# Nanobody design against CMRF35-like molecule 8

Target, CMRF35-like molecule 8: MTQQDRASWLPSALALLLLWAPGSWSLSGPRTVTGTVGGSLSVQCQYEEEFTGHVKYWYSDLHKKIVETTKSKREVRRGRVSIRDDPANLTFTVTLDSLTEEDDGTYMCGIDKWGPDPTFQVKVSVFP

Starting nanobody, numbered sequentially along the chain: EVQLVESGGGLVQAGGSLRLSCVASGISISGHVLAWYRQPPGNERDWVATIRDSDTLYADSVKGRFTVSRDNAKNTLYLQMNSLEPEDTATYYCWDKTAFIWGQGTLVTVSS

In silico complex, binder last:
């Protein structure tokens, strides 16, 4: 048991996490990402199989809903920001190009569903 | 200017009722998905109810006690709250999910 403590414990801990983490086990990603002015960064958010056909979006309090997929388009670009859904890997990726200091802030990746949306908060830090 | 303004909050005794209103201006709510959220003192914002057209969905904690409805002609979302409990004490926010716009909130205090 000791040589497999982490491996054996992980299935038990994973089952426990699935039971008590409503909504958050539905969507996950990096808590913080960093980039430099003029560069690019990407945020990959991971979702459960039930959301394969749902709209994915990128949001901030400052800019509201910045970009979202549609039922027919898995990749959408709005200005310097794009979003691409990859159902084969159960992920969607948001890419911010040509970073500026104004991009620094708190964002959310989210999934549009009936009822409350699964969301995951991502802090974006941009350095000169 | 686009905004949502909640009203109808106040102090009420346990077992009582309140009706909240959320009036939209600058946009039409017709065809929109709308919701109520609440934020208890010192806690995070919790989902309460959602309405799409005439279809409704409720959090378990409020089922049977709260009713969400809408009047598109008045550009208004409603929340009828019955059998209020002290645990219902919160600031109530309306949310236009389609437009991604929050209201400013109205405080409901339920005393025992």
């Amino acid at each position: 048991m000791t040589q497999q403590d982490r491996a054996s414990w992980l299935p038990s801990a994973l089952a426990l996490l699935l039971l008590w983490a409503p909504g958050s086990w539905s969507l996950s990603g990096p808590r913080t990402v960093t980039g430099t002015v003029g560069g690019s960064l990407s945020v990959q958010c991971q979702y459960e199989e039930e959301f394969t056909g749902h709209v994915k979006y990128w949001y901030s309090d400052l800019h509201k809903k910045i970009v979202e997929t549609t039922k027919s388009k898995r990749e959408v670009r709005r200005g310097r920001v794009s979003i691409r859904d990859d159902p084969a890997n159960l992920t969607f990726t948001v890419t911010l190009d040509s970073l500026t200091e104004e991009d620094d802030g708190t964002y959310m990746c989210g999934i549009d569903k009936w009822g409350p949306d699964p969301t995951f908060q991502v802090k974006v830090s941009v350095f000169p | 200017e686009v905004q949502l303004v909640e009203s109808g909050g106040g102090l009420v005794q346990a077992g009582g009722s309140l009706r909240l209103s959320c009036v939209a201006s600058g946009i039409s709510i017709s065809g929109h998905v709308l919701a109520w959220y609440r934020q208890p003192p010192g806690n995070e914002r919790d989902w309460v109810a959602t309405i799409r057209d005439s279809d409704t969905l409720y959090a378990d904690s409020v089922k049977g006690r709260f009713t969400v409805s809408r009047d598109n002609a008045k550009n208004t979302l409603y929340l009828q709250m019955n059998s209020l409990e002290p645990e219902d004490t919160a600031t109530y926010y309306c949310w236009d999910k389609t437009a991604f716009i929050w209201g400013q909130g109205t405080l409901v205090t339920v005393s025992s």

All structures and binding changes here were computed, not measured.

Step 1. Checked in silico, F100G looked like an upgrade on the starting design and became the incumbent. In CDR3, Phe100 had rested against target Tyr57, Tyr59 and Lys65, whereas Gly100 formed a backbone-to-backbone hydrogen bond with Lys65. The pose shifted: binder Trp95 gained packing against target Tyr57 and a hydrogen bond to Tyr59, and binder Tyr37 bonded to the backbone of target Asp117. Removing the ring probably let the binder settle closer.

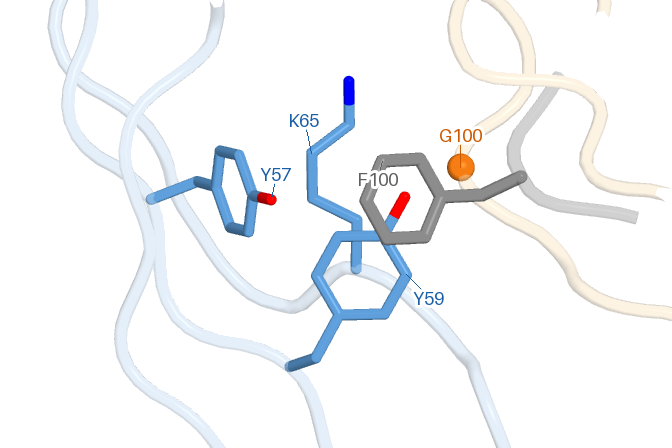
F100G, with the old side chain in gray, the new residue in orange, and target Tyr57, Tyr59 and Lys65 in blue. Only one of the repeated predictions is pictured each time, with dashes for its possible hydrogen bonds; the text goes by what most predictions agree on, which may be fewer bonds.

Step 2. Carrying L57F, the binder was predicted to bind far worse than the incumbent. Leu57 in CDR2 had lain against target Trp114, and the variant could not be placed reliably. A larger, rigid ring may not fit beside that tryptophan, despite being hydrophobic like leucine.

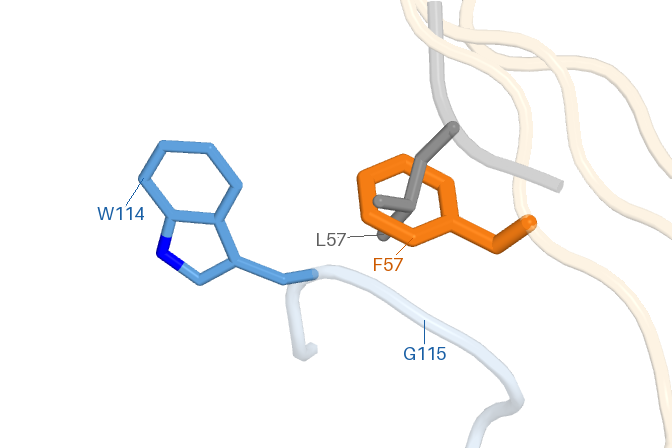
L57F beside target Trp114 and Gly115.

Step 3. With R52M, W95L and K97N in place, the binder fell far below the incumbent in the prediction. Binder Arg52 had contacted target Trp114, while Trp95 had met target Tyr57, Tyr59 and Asp117. Binder Lys97 had formed salt bridges with target Asp112 and Asp117 and a hydrogen bond to the Lys113 backbone. No dependable pose emerged. Losing the aromatic ring or the charge pairing could explain this, but the changes were not separated.

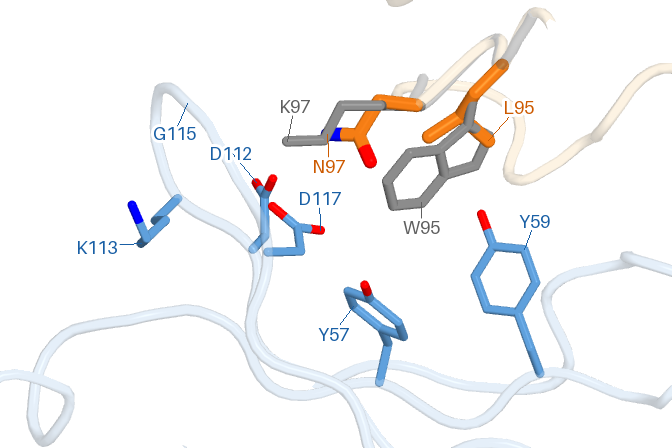
K97N and W95L overlaid on the earlier pose, near target Tyr57, Tyr59, Asp112 and Asp117.

Step 4. The thing to know about R52E, D55A and G100N is that together they greatly weakened the modelled interaction. Binder Arg52 and Asp55 had both pressed against target Trp114, and Gly100 had bonded to the backbone of target Lys65. The variant's position was uncertain. Asparagine may have crowded that close backbone approach, though either CDR2 change could also have been responsible.

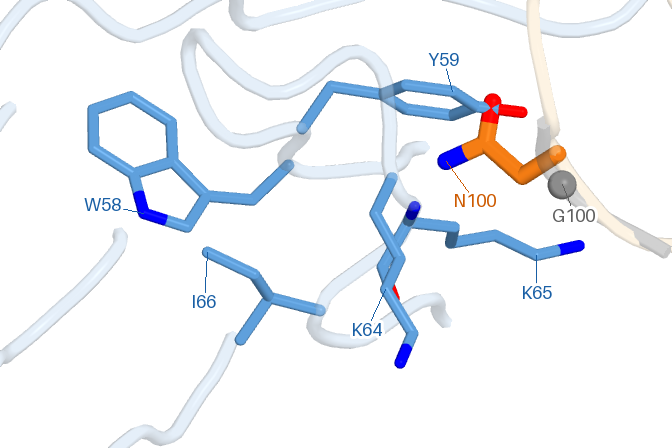
G100N overlaid on the earlier pose, near target Tyr59, Lys64 and Lys65.

Step 5. D55Q sharply weakened predicted binding. Binder Asp55 had sat against target Trp114, and with glutamine no convincing complex formed. The contacts did not show why. One possibility is that the negative charge helped steady the binder's nearby Arg52.

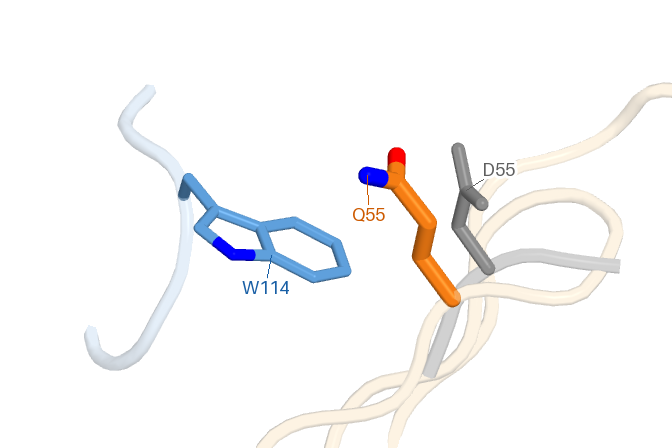
D55Q beside target Trp114.

Step 6. Checked in silico, the combination of R52I, T56R and T98R looked like a major downgrade. Binder Arg52 had leaned on target Trp114, while Thr56 and Thr98 only grazed target Trp114 and Lys65, respectively. The variant had no trustworthy pose. Long, positive arginines might suit this lysine-bearing surface poorly, but no single change could be blamed.

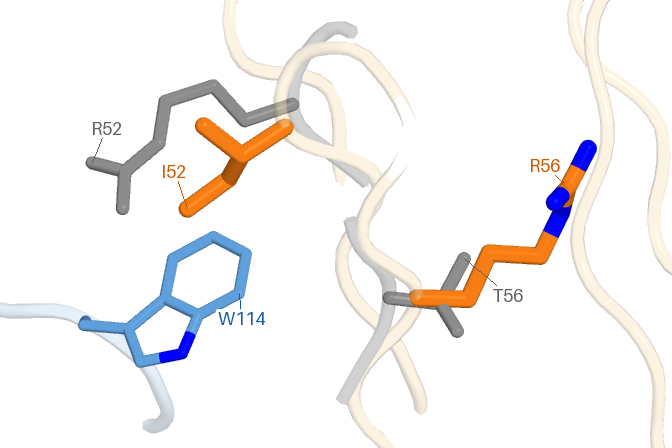
R52I and T56R overlaid on the earlier pose, beside target Trp114.

Step 7. Carrying T56L, L57N and G100I, the binder was expected to bind much worse than the incumbent. Binder Thr56 had skimmed target Trp114, Leu57 had packed against it, and Gly100 had paired with the backbone of target Lys65. No clear binding mode remained. Plausibly, asparagine removed useful nonpolar surface, branched isoleucine obstructed the backbone pairing, or both.

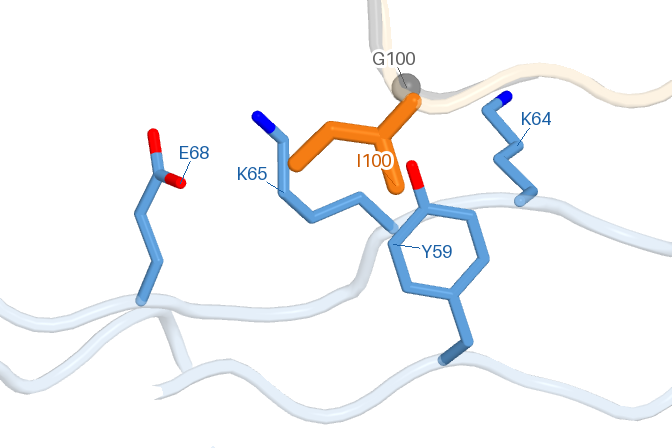
G100I overlaid on the earlier pose, near target Tyr59, Lys64, Lys65 and Glu68.

Step 8. With R52S in place, the binder outperformed the incumbent in the prediction, and the change was kept. Ser52 still contacted target Trp114, as arginine had, and Val33 in the binder's CDR1 now reached the same residue. A small side chain probably left more room for the tryptophan. The larger methionine, glutamate and isoleucine had appeared only in unsuccessful combinations, which fit this reading without proving it.

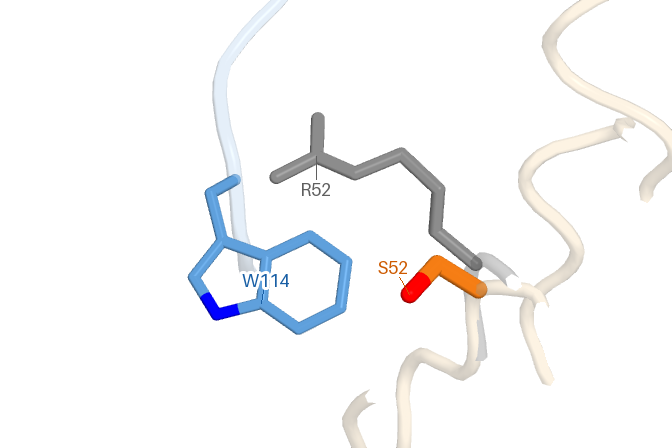
R52S beside target Trp114.

Step 9. The thing to know about T50N, D55Q and I101T is that together they strengthened the modelled interaction, and all three joined the incumbent. Binder Asn50 kept threonine's contact with target Trp114 and added Gly115, while Gln55 lay against Trp114 as aspartate had. Binder Thr101 stayed peripheral, brushing target Lys64 as well as Tyr59 and His63, and the backbone of binder Thr98 gained a hydrogen bond to target Lys65. D55Q had fared badly alone, so its effect apparently depended on its surroundings, perhaps on the removal of Arg52.

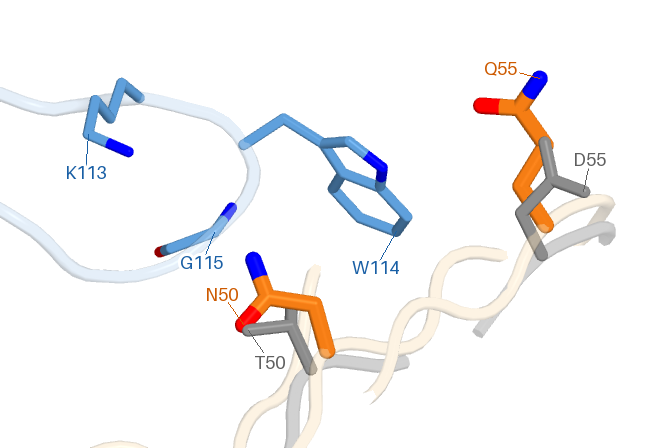
T50N and D55Q near target Lys113, Trp114 and Gly115.

Step 10. Checked in silico, W95S looked like a severe downgrade. Trp95 in CDR3 had covered target Tyr57, Tyr59 and Asp117 and hydrogen-bonded to Tyr59, whereas serine made no lasting contact. The hydrogen bonds from binder Thr98 to target Lys65 and from binder Trp102 to target His63 also disappeared. The large ring therefore seemed to support the surrounding interface too.

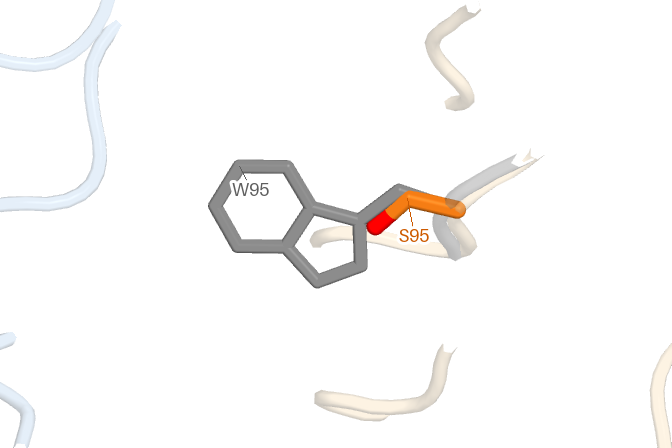
W95S with the old binder overlaid on the new pose and no target residue near enough to draw.

Step 11. Carrying G100Q, the binder was predicted to bind far worse than the incumbent. Gly100 had held the backbone of target Lys65, and the glutamine variant found no reliable placement. This single change supported the idea that a bulky side chain here, polar or aromatic, keeps the two backbones apart.

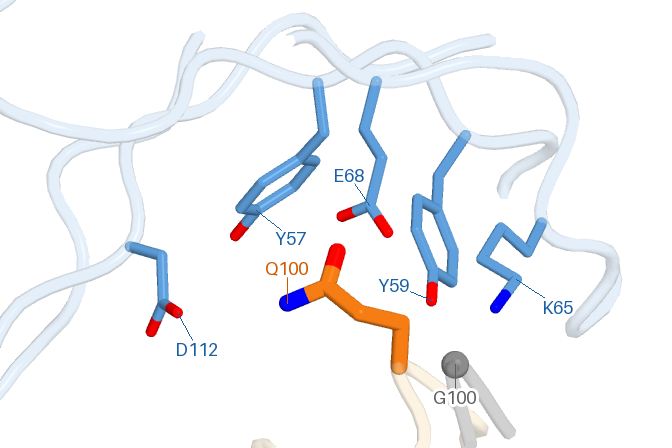
G100Q near target Tyr57, Tyr59 and Lys65.

Step 12. With A99E in place, the binder roughly matched the incumbent in the prediction, and alanine was retained. Both residues made only glancing contact with target Lys65. Glutamate formed no salt bridge with that lysine, which may be why the added charge brought no gain.

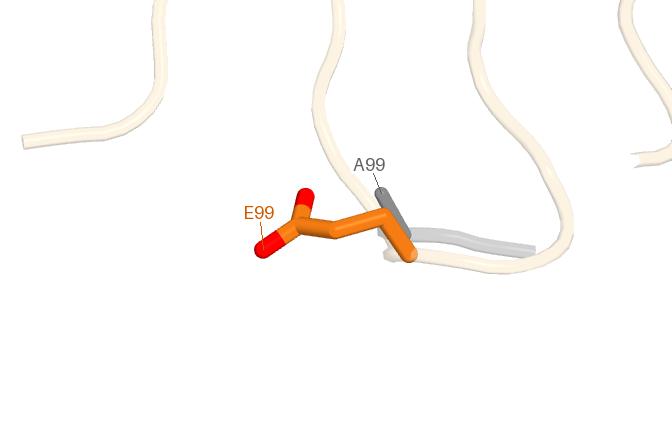
A99E, with no target residue close enough to show.

Step 13. The thing to know about I51Y, S52L and G100S is that together they greatly weakened the computed interaction. Binder Ile51 had scarcely reached target Trp114, Ser52 had nestled against it, and Gly100 had bonded to target Lys65. The new pose was unresolved. Every change added bulk, including at two positions where shrinking had helped, so crowding was a likely cause, though its source was not isolated.

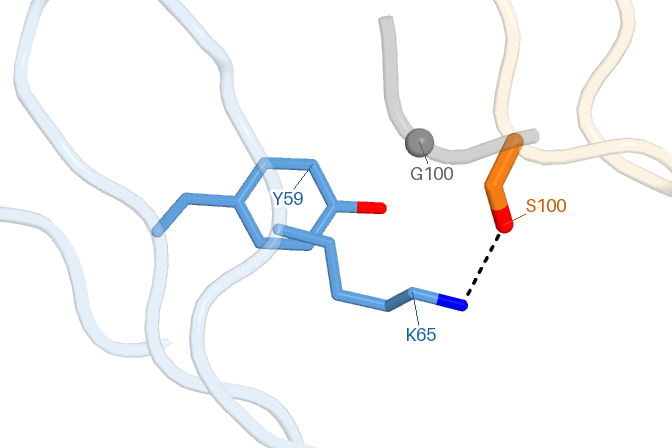
G100S near target Tyr59 and Lys65.

Step 14. K97E drastically weakened predicted binding. Lys97 in CDR3 had bridged target Asp112 and Asp117 and donated a hydrogen bond to the Lys113 backbone. The variant could not be positioned with confidence. Glutamate cannot replace those interactions and would probably repel both aspartates.

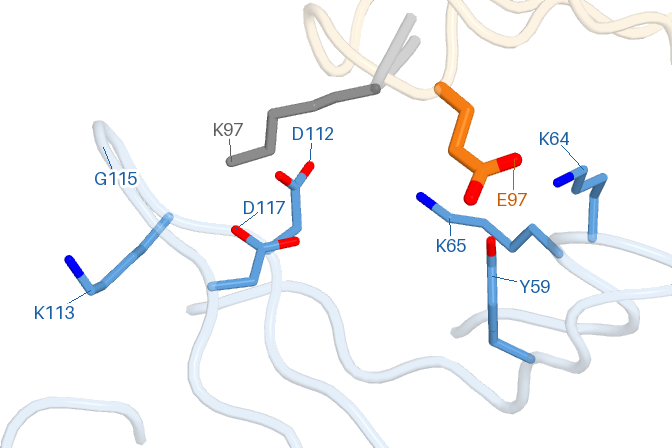
K97E near target Asp112, Lys113 and Asp117.

Step 15. Checked in silico, N50T looked like a downgrade. Restoring the binder's original threonine preserved contact with target Trp114 but gave up Gly115. This reversal isolated one change from step 9 and indicated that Asn50 contributed in its own right, probably by reaching further along the target loop.

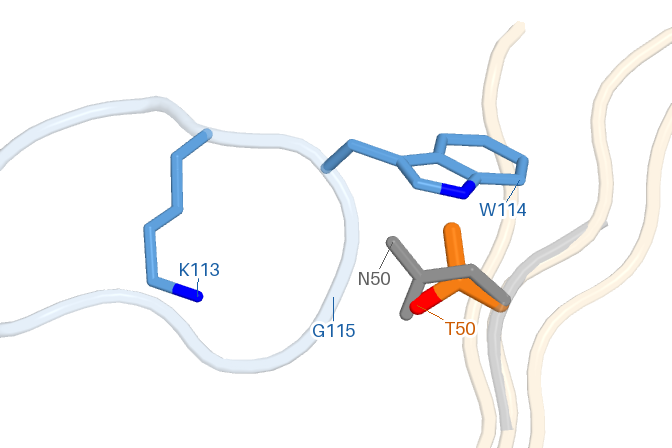
N50T near target Lys113, Trp114 and Gly115.

Step 16. Carrying A99S, the binder was expected to bind worse than the incumbent. Serine, like alanine, hardly touched target Lys65, and the losses lay elsewhere. Binder Trp95 came away from target Tyr57, and binder Gly100 and Trp102 lost their backbone bonds to target Lys65 and His63, respectively. Serine may have altered the shape of CDR3.

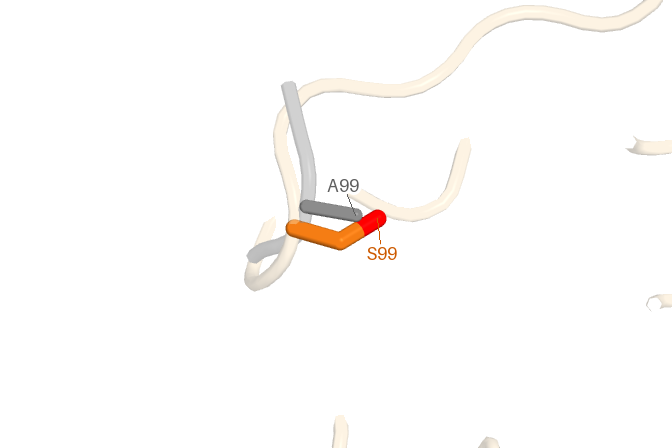
A99S, with no target residue within drawing distance.

The best design overall came from step 9 and carried T50N, R52S, D55Q, F100G and I101T. It was predicted to bind far better than the start, with a confidently modelled interface.

Final sequence: EVQLVESGGGLVQAGGSLRLSCVASGISISGHVLAWYRQPPGNERDWVANISDSQTLYADSVKGRFTVSRDNAKNTLYLQMNSLEPEDTATYYCWDKTAGTWGQGTLVTVSS

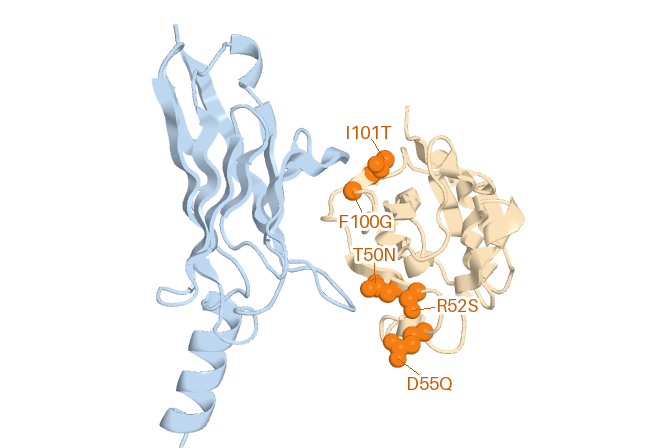
The final complex, with the target in pale blue, the binder in pale orange, and side chains that differ from the start as orange spheres.

The predictions favored a binder that surrounded target Trp114 with Val33, Asn50, Ser52, Gln55 and Leu57, while framework Trp47 lay against target Gly115 and Pro116. In CDR2 they preferred asparagine over threonine at 50, a small residue at 52 and leucine over phenylalanine at 57, with the choice at 55 depending on context. In CDR3 they favored a large aromatic at 95 against the target tyrosines, a positive charge at 97 for the target aspartates, and glycine at 100 for backbone pairing with target Lys65. Binder Trp102 added a similar pairing with target His63. They disfavored shrinking Trp95, reversing the charge of Lys97, adding a side chain at 100, and placing serine at 99, even though that position made little contact itself.